# Editing a nanobody against a stramenopile CS domain

The target is a CS domain-containing protein from Stramenopiles, and the sequence used here may be just one domain of it.

Target sequence: MVATPRFHVTQDAAWVFVHVHVPFVRVSDMEFYVDNVDFTFFCKPYLLKLHFPHEVVDDELAKAVYDPNKENGTIVVHLPKKEPGQEFPDLDIPTSNGVSE

The binder is a 123-residue nanobody.

Starting sequence: QVQLVESGGGLVQAGGSLRLSCAASGAIDNLYSVTWFRQAPGKEREFVAAVKWSNGRTTYLPSVKGRFTISRDNAKNTVYLQMSSLKPEDTAVYYCGGVDIYNIRLGRDADYWGQGTQVTVSS

Co-folded model of the target and the binder:
């Protein structure tokens, strides 16, 4: 069974931050992938797919930071923008599997 | 904390094989992945191969794919790097690095490091 997590997205000049609320997960099972503008996050049972308005980079600078004490478990995925300074409008618009906060 | 200890380095002729070991102990349930890196004198440390701790999925540097195999022995909490068809350009200090589940990074850094083991490939 796949569930859509609660999430929200923030940004600064160089980064997009995807805040995923994942209570009671086994974080060692977490995975994320980036393909240009398409982002996929999986951490059983949660699946999140987002389509960004501009490209993010899937290089080795991307990371996921886990805070077990924030809202019973939050993972923040840090994604570098391909073009630093590019404004990402409408970041909270979900795709088929996303639920915006 | 996680402790990582490498072994198995040595001198080998080109075309030969060598198996490196990385024994993990301590809070190993905090491991997301274990990665082999290498660093030749005067060069930056580079990613060689990684294995995800939970499911055994592997990733390789393209130049070693097909020649090197990374694997995990769950019973021994040990990660292996089986190296075959070795070339002089594989000469380096090989480091085992561990990525923590609290700060998951893909490929270039680690939270825990072993001491390194020297691999020298002679022509």
């Amino acid at each position: 069974m796949v569930a859509t997590p609660r999430f929200h997205v923030t940004q600064d000049a160089a980064w997009v931050f995807v805040h995923v609320h994942v209570p009671f997960v086994r974080v060692s099972d977490m995975e994320f992938y980036v393909d240009n503008v398409d982002f996929t996050f999986f951490c059983k049972p949660y699946l999140l797919k987002l389509h960004f308005p501009h490209e993010v980079v899937d290089d080795e600078l991307a990371k996921a930071v886990y805070d077990p004490n924030k809202e019973n478990g939050t993972i923040v995925v840090h994604l570098p923008k391909k073009e630093p300074g590019q404004e990402f409008p409408d970041l909270d618009i979900p795709t088929s599997n996303g639920v915006s906060e | 904390q996680v402790q990582l200890v490498e072994s198995g380095g040595g001198l080998v002729q080109a075309g030969g094989s060598l198996r490196l070991s990385c024994a993990a102990s301590g809070a190993i349930d905090n491991l997301y992945s274990v990665t082999w890196f290498r660093q030749a004198p005067g060069k930056e440390r580079e990613f060689v191969a990684a294995v995800k701790w939970s499911n055994g999925r592997t990733t390789y540097l393209p130049s070693v794919k097909g020649r090197f195999t990374i694997s995990r022995d769950n019973a021994k909490n040990t990660v292996y790097l089986q190296m075959s068809s070795l070339k002089p350009e594989d000469t380096a200090v090989y480091y085992c690095g561990g990525v923590d589940i609290y700060n998951i990074r893909l490929g270039r850094d680690a939270d825990y490091w072993g001491q390194g083991t020297q691999v020298t490939v002679s022509s």

Numbering runs sequentially along each chain, without an antibody scheme. The site spans two stretches of the target: Val27 to Tyr33, running from a short helix into a strand, and Asp58 to Pro68, running from a loop through another strand. Initially, the binder's CDR1 and CDR2 face the first stretch, while CDR3 lies mainly along the second.

Every structure here, and every gain, loss or tie, is a computational estimate rather than a measurement. Each step edits the incumbent, the best design so far, and is compared with it.

## 1. Arg105Gln

Arg105, in CDR3, rests against target Lys63. The edit presumably leaves the binder on par with the incumbent in predicted binding, and the starting design stays. Glutamine only grazes target Ala62 and Lys63, so neither arginine's charge nor its snug contact seems to count for much.

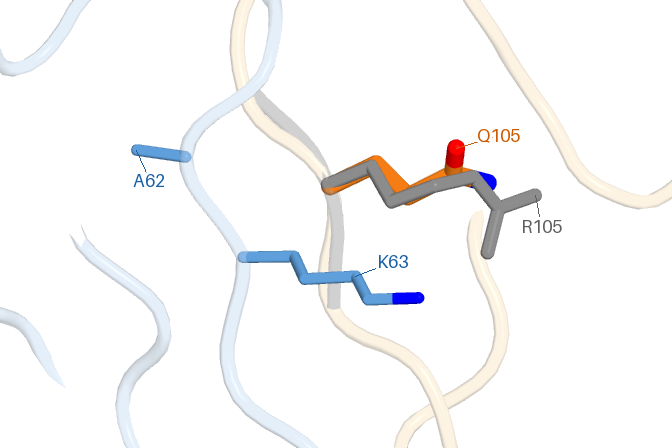
Arg105Gln beside target Ala62 and Lys63, with the old side chain gray, the new one orange and target residues blue. These views use one predicted model apiece and draw its polar contacts as dashes; a bond that most other predictions lack is treated as absent in the text.

## 2. Leu31Val + Tyr32Trp + Ile104Thr

In CDR1, Leu31 has no lasting target contact, while Tyr32 touches target Ser28 and hydrogen-bonds to the Met30 backbone. In CDR3, Ile104 meets target Met30 and pairs backbone to backbone with Ala64.

The combination appears to compromise predicted binding severely and is dropped. No reliable complex emerges. Losing the tyrosine hydroxyl or making position 104 more polar could each be responsible.

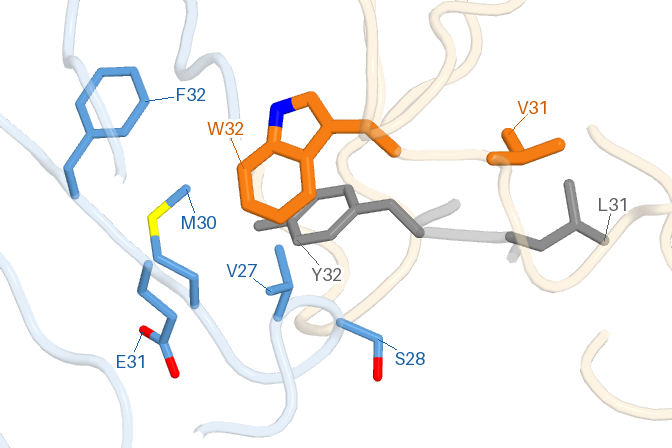
Tyr32Trp and Leu31Val near target Val27, Ser28 and Met30 to Phe32.

## 3. Asn103Gly + Arg105Tyr

Binder Asn103 brushes target Lys63, Ala64 and Val65, and Arg105 leans on Lys63. Modelled with the target, this variant is seemingly a far weaker binder and is discarded. Its placement is uncertain. Glycine may loosen CDR3, or tyrosine may fit poorly, but the pair cannot be separated.

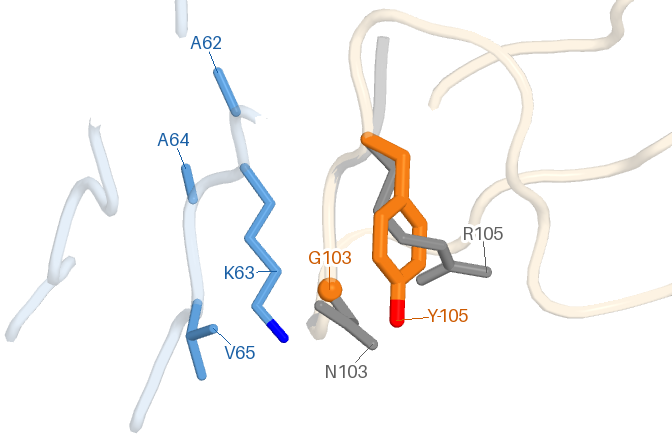
Arg105Tyr and Asn103Gly alongside target Ala62 to Val65.

## 4. Lys52Tyr

Lys52, in CDR2, forms a salt bridge with target Glu31 and hydrogen bonds to the backbone of Asp29 and Met30. In this variant, predicted recognition is much poorer than in the incumbent, which stays. The model finds no dependable binding position, probably because a bulky neutral ring cannot replace a flexible cation among carboxylate and carbonyl oxygens.

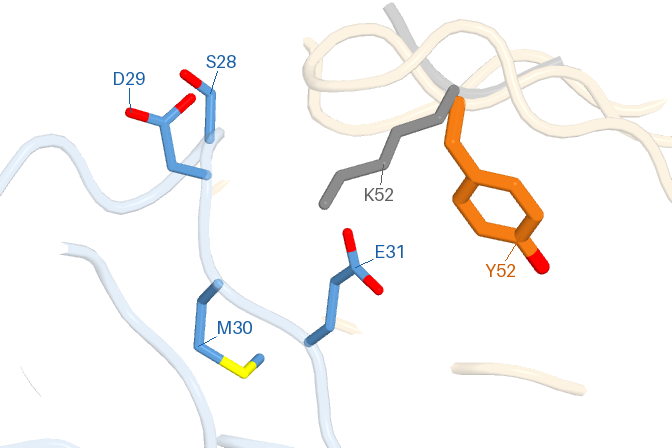
Lys52Tyr facing target Ser28 to Glu31.

## 5. Tyr32Trp + Arg105Ile + Arg108Pro

Binder Tyr32 engages target Ser28 and Met30, Arg105 touches Lys63, and Arg108, also in CDR3, lies against Glu60 in a salt bridge. These edits presumably make the binder far inferior in predicted binding, and none is kept. The complex is unresolved. Tyr32Trp, shared with step 2, is a suspect, though it is never tested alone.

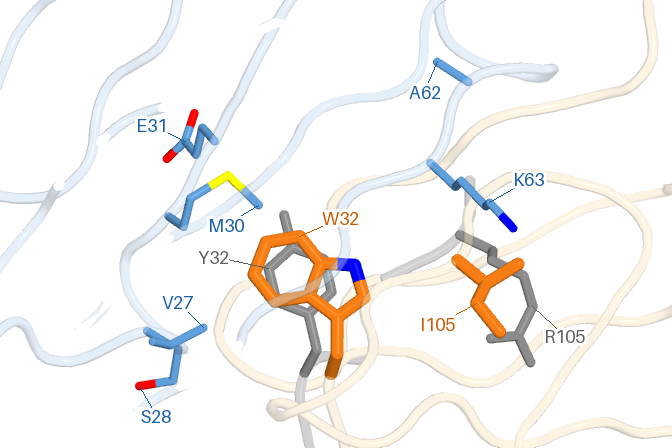
Tyr32Trp and Arg105Ile with target Val27, Ser28, Met30, Glu31, Ala62 and Lys63.

## 6. Lys52Arg + Ser54Tyr

Binder Lys52 holds target Glu31 and the Asp29 and Met30 backbone. Its CDR2 neighbour Ser54 touches target Ser28 and hydrogen-bonds to that residue's backbone.

The pair appears to boost predicted binding and becomes the incumbent. Arg52 keeps the Glu31 salt bridge and now bonds to the Ser28 backbone, Tyr54 lies against Ser28, and binder Ile101 gains contact with target Tyr66. Arginine may take over serine's hydrogen bond while the ring adds surface, but the credit belongs to both edits together.

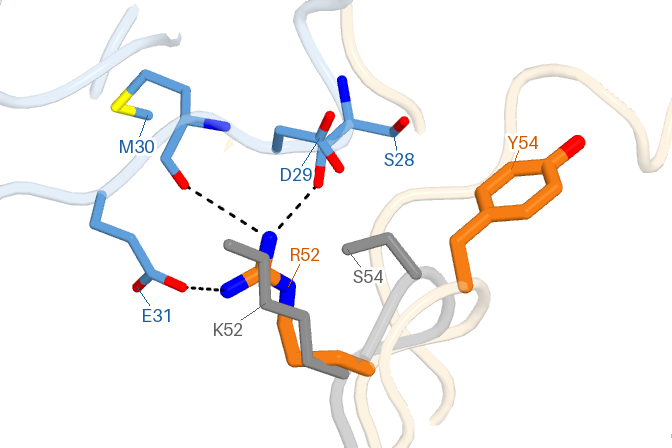
Lys52Arg and Ser54Tyr around target Ser28 to Glu31.

## 7. Tyr32Met + Tyr54Pro + Arg108Glu

Binder Tyr32 and Tyr54 both touch target Ser28, Tyr32 also bonds to Met30, and Arg108 pairs with Glu60. The modelled variant is seemingly a much weaker binder and is set aside. It has no trustworthy placement. Methionine lacks the hydroxyl, proline constrains CDR2, and glutamate faces an acidic target loop, so any of them could hurt.

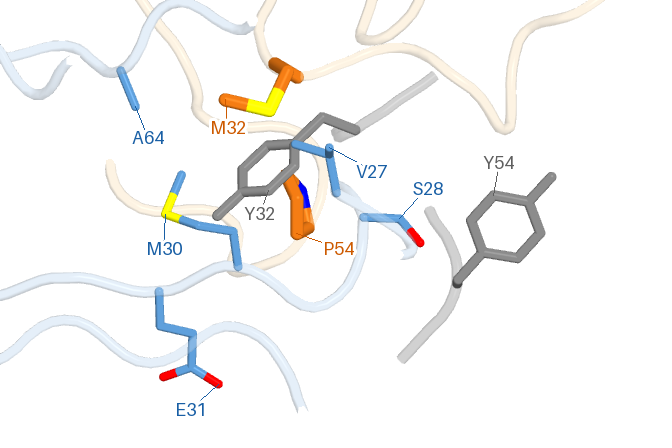
Tyr32Met and Tyr54Pro with target Val27, Ser28, Met30, Glu31 and Ala64.

## 8. Leu31Ile + Asn103Ile + Arg108Gly

Binder Leu31 makes no regular contact, Asn103 skims target Lys63 to Val65, and Arg108 bridges to Glu60. Predicted recognition is about equal to that of the incumbent, which remains.

Ile103 settles against target Lys63, while Ile31 and Gly108 have no persistent partner. Binder Ile104 moves from target Met30 to Phe32, Leu106 gains side-chain contact and a backbone hydrogen bond with Ala62, and Ile101 leaves Tyr66. The Glu60 salt bridge looks dispensable, or else these gains offset its loss.

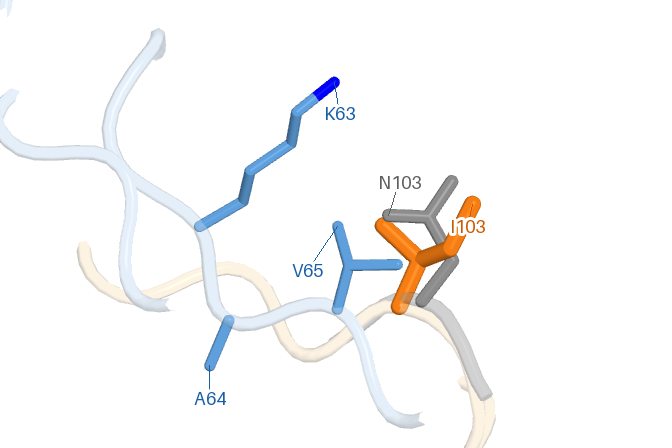
Asn103Ile beside target Lys63, Ala64 and Val65.

## 9. Asp109Ser

Asp109, in CDR3, has no sustained contact with the target. The edit presumably makes the binder inferior in predicted binding and is not kept. Serine finds no partner either, but binder Ile101 loses target Val27 and Tyr66. The effect may be indirect, through the shape of the loop.

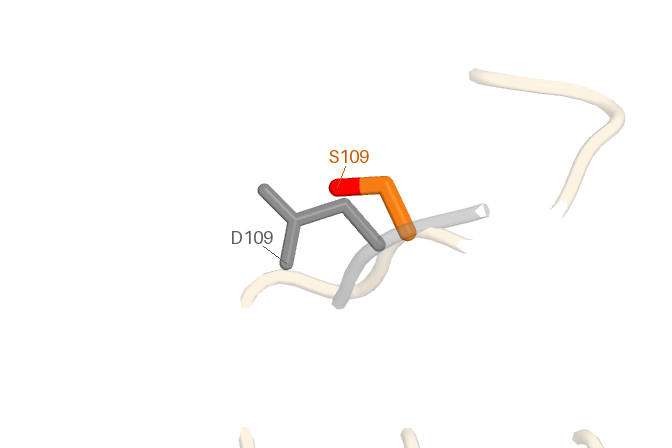
Asp109Ser, with no target residue close enough to be drawn.

## 10. Tyr102Thr + Arg108Tyr

Tyr102, in CDR3, pairs backbone to backbone with target Tyr66 and rests against Tyr66 and Pro68, while Arg108 engages Glu60. The edits appear to compromise predicted binding heavily and are dropped. No convincing complex forms in the model. Since step 8 tolerates losing Arg108, the missing ring at 102 is the likelier cause.

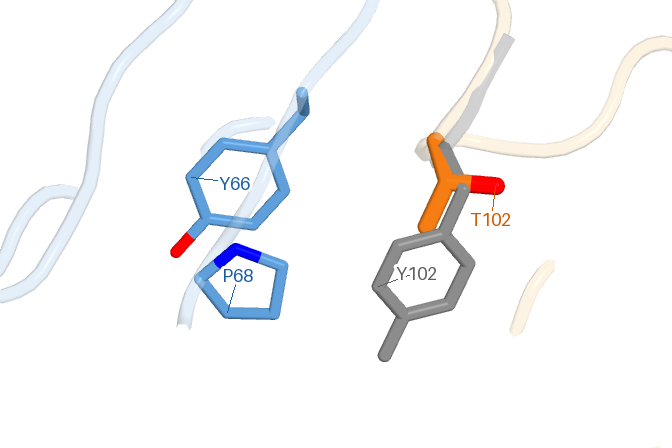
Tyr102Thr near target Tyr66 and Pro68.

## 11. Arg52Lys + Tyr54Ser + Tyr102Leu

Binder Arg52 bonds to target Ser28 and Glu31, Tyr54 covers Ser28, and Tyr102 meets Tyr66 and Pro68. Modelled in complex, this variant is seemingly a far weaker binder, and the incumbent holds.

The restored Lys52 keeps the Glu31 salt bridge and bonds to the target backbone at Ser28 and Met30, and Ser54 regains its Ser28 hydrogen bond. Leu102 retains target Tyr66 but misses Pro68, and Ile101 loses Tyr66. Undoing step 6 and shrinking residue 102 probably both contribute.

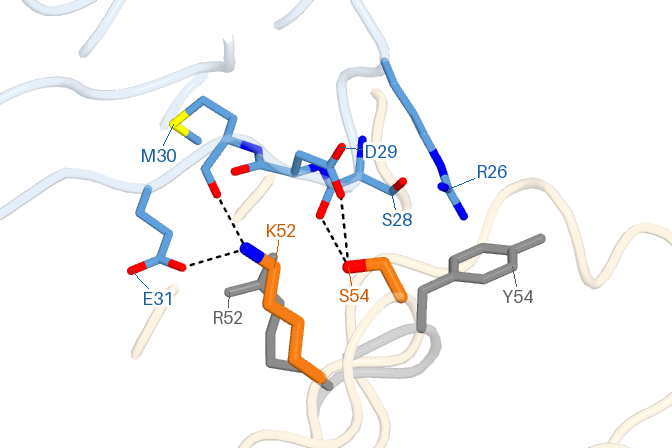
Arg52Lys and Tyr54Ser with target Arg26 and Ser28 to Glu31.

## 12. Ile104Asp

Binder Ile104 sits against target Met30 and shares a backbone hydrogen bond with Ala64. With aspartate, predicted recognition is far poorer than in the incumbent, and isoleucine stays. The variant cannot be placed reliably. A carboxylate would likely have to shed its water against a greasy surface, with little in return.

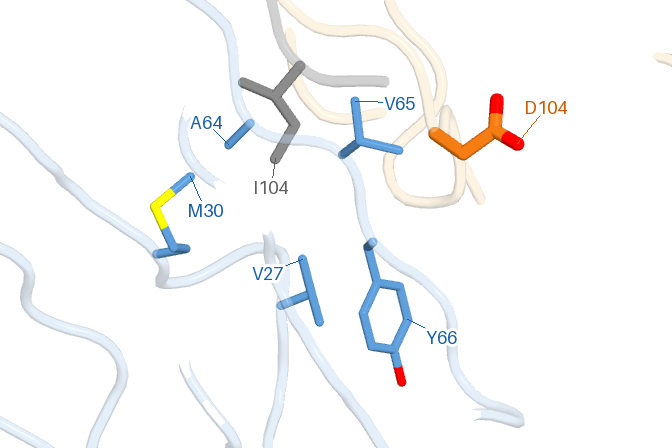
Ile104Asp laid onto the earlier design's pose, among target Val27, Met30 and Ala64 to Tyr66.

## 13. Tyr102Gly

Binder Tyr102 contacts target Tyr66 and Pro68 and bonds to the Tyr66 backbone. Glycine presumably makes the binder far inferior in predicted binding and is rejected. No credible arrangement emerges. Glycine could still make the backbone bond, so the ring's contacts, or the order a side chain gives the loop, appear to matter.

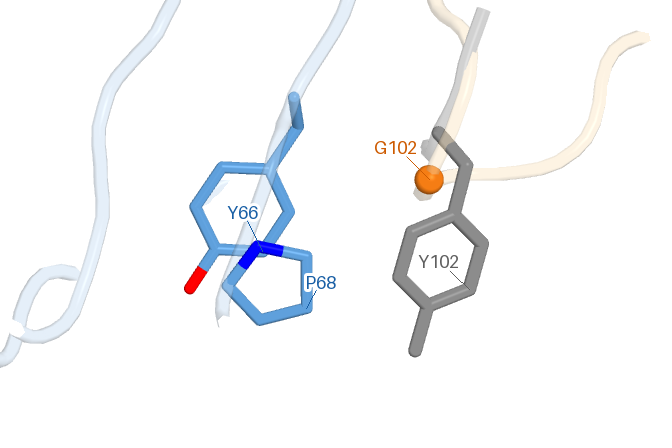
Tyr102Gly opposite target Tyr66 and Pro68.

## 14. Asn103Glu

Binder Asn103 makes only glancing contact with target Lys63, Ala64 and Val65. The edit appears to boost predicted binding and joins the incumbent.

Glu103 lies along target Lys63 and forms a salt bridge with it. Binder Ile104 switches from target Met30 to Phe32, Leu106 gains contact and a backbone bond with Ala62, Ile101 leaves Tyr66, and Arg108 draws away from Glu60. Much the same rearrangement accompanies the tie in step 8, so the new charge pair plausibly supplies the gain.

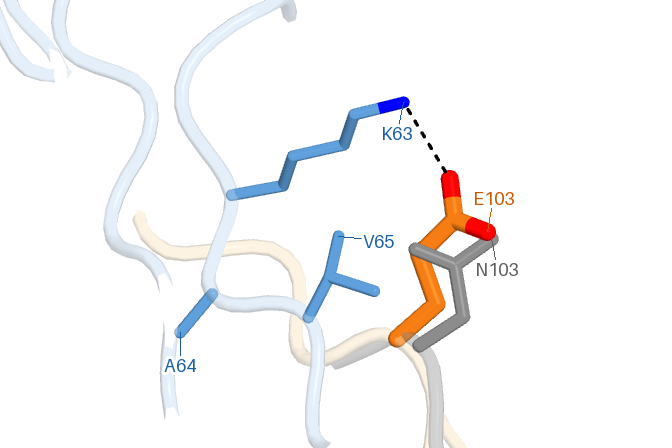
Asn103Glu beside target Lys63, Ala64 and Val65.

## 15. Arg57Ser + Tyr102Leu + Gly107Thr

Arg57, in CDR2, forms a salt bridge with target Glu31. In CDR3, Tyr102 meets target Tyr66 and Pro68, and Gly107 makes a backbone hydrogen bond with Asp58. The modelled variant is seemingly a much weaker binder and is discarded. Its position is undetermined, and with all these contacts at risk, no single edit can be blamed.

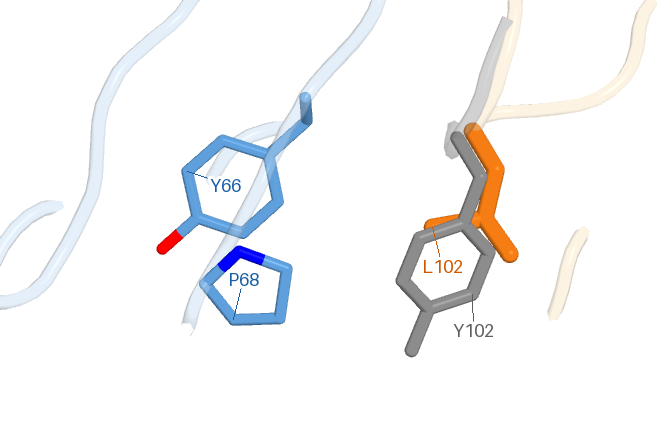
Tyr102Leu near target Tyr66 and Pro68.

## 16. Arg52Thr + Tyr54Phe + Arg57Tyr

Binder Arg52 and Arg57 both pair with target Glu31. Arg52 also bonds to the Ser28 and Met30 backbone, and Tyr54 rests on Ser28. Predicted recognition is far poorer than in the incumbent, which stays. No well-defined complex results. Removing both positive partners of Glu31 is the probable cause, in line with step 4.

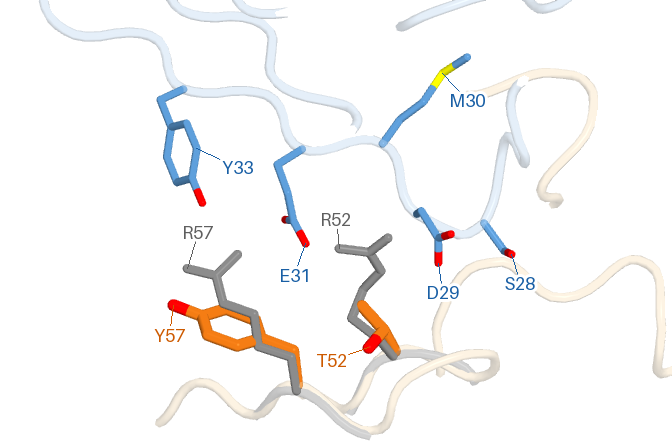
Arg57Tyr and Arg52Thr laid onto the earlier design's pose, near target Ser28 to Glu31 and Tyr33.

## 17. Tyr102Phe + Ile104Gln + Leu106Thr

Binder Tyr102 meets target Tyr66 and Pro68, Ile104 touches Phe32, and Leu106 nestles against Phe32, Ala62 and Lys63. Each also makes a backbone hydrogen bond to the target.

The edits presumably make the binder far inferior in predicted binding and are dropped. The model settles on no reliable placement. Putting polar residues against target Phe32 seems the likeliest problem, so this says little about phenylalanine at 102.

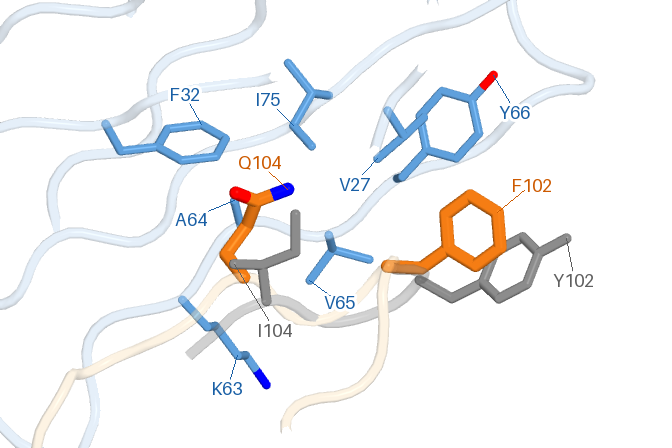
Tyr102Phe and Ile104Gln laid onto the earlier design's pose, with target Val27, Phe32, Lys63 to Tyr66 and Ile75.

## 18. Tyr32Ser

Binder Tyr32 touches target Ser28 and hydrogen-bonds to the Met30 backbone. The edit appears to compromise predicted binding severely, and tyrosine stays. The complex is again uncertain. Serine has a hydroxyl but presumably lacks the reach. With the tryptophan and methionine variants, this suggests a need for both ring and hydroxyl.

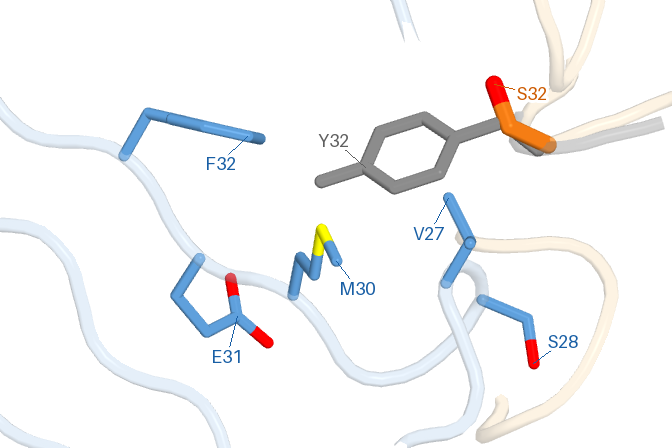
Tyr32Ser laid onto the earlier design's pose, near target Val27, Ser28 and Met30 to Phe32.

## 19. Glu103Asn + Arg108Pro + Asp109Ser

Binder Glu103 pairs with target Lys63, Arg108 now lacks a steady partner, and Asp109 touches Glu60. Modelled with the target, this variant is seemingly a stronger binder and becomes the incumbent.

Pro108 rests on target Asp59 and Ser109 on Glu60. Asn103 gives up the salt bridge and only brushes Lys63 to Val65, and Gly107 loses its bond to Asp58. Proline may set the loop's shape while serine removes a negative charge beside acidic residues. Asp109Ser alone is unfavorable in step 9, so its value apparently depends on context.

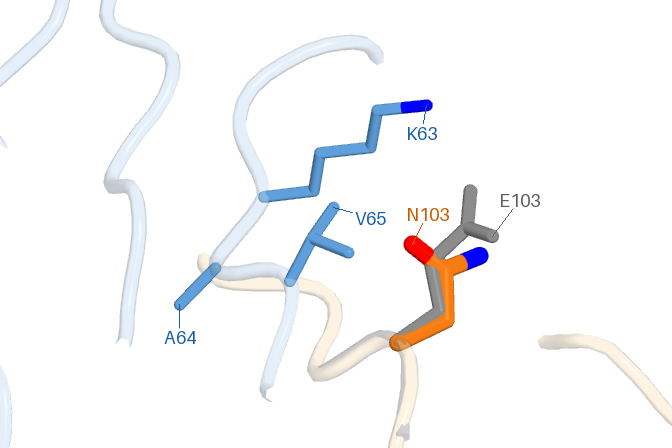
Glu103Asn beside target Lys63, Ala64 and Val65.

## What this target wants

The best design comes from step 19 and carries Lys52Arg + Ser54Tyr + Arg108Pro + Asp109Ser. It is predicted to bind far better than the start, with a confidently modelled interface.

Final sequence: QVQLVESGGGLVQAGGSLRLSCAASGAIDNLYSVTWFRQAPGKEREFVAAVRWYNGRTTYLPSVKGRFTISRDNAKNTVYLQMSSLKPEDTAVYYCGGVDIYNIRLGPSADYWGQGTQVTVSS

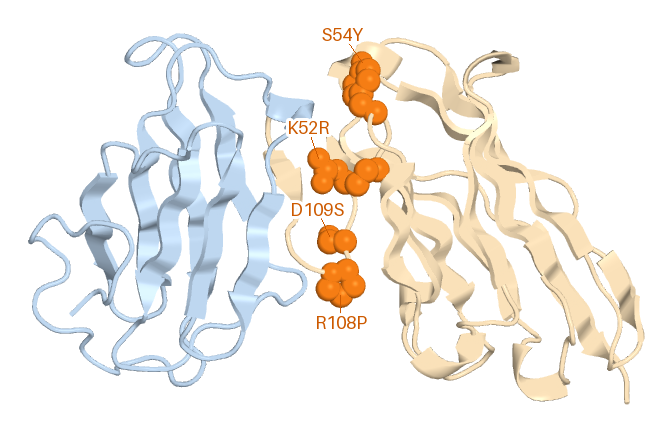
The whole final complex, with the target pale blue, the binder pale orange and side chains that differ from the start as orange spheres.

Around target Ser28 to Glu31, the predictions favor hydrogen-bond donors and positive charge. Binder Tyr32 reaches the Met30 backbone, Arg52 and Arg57 share Glu31, and Tyr54, introduced with Arg52, covers Ser28.

Along the target's Ala62 to Tyr66 stretch, they favor backbone pairing through binder positions 102, 104 and 106, supported by large, water-avoiding side chains. Tyr102 lies against target Tyr66 and Pro68, Ile104 and Leu106 against Phe32, and nearby Ile101 against Val27.

The edges allow more choice. Binder position 105 tolerates glutamine, and glutamate at 103 helps but is not required. By target Asp59 and Glu60, the predictions favor neutral Pro108 and Ser109 together.

They argue against replacing binder Tyr32, removing the positive charge at 52, shrinking Tyr102, or putting a charged, and probably any polar, side chain at 104.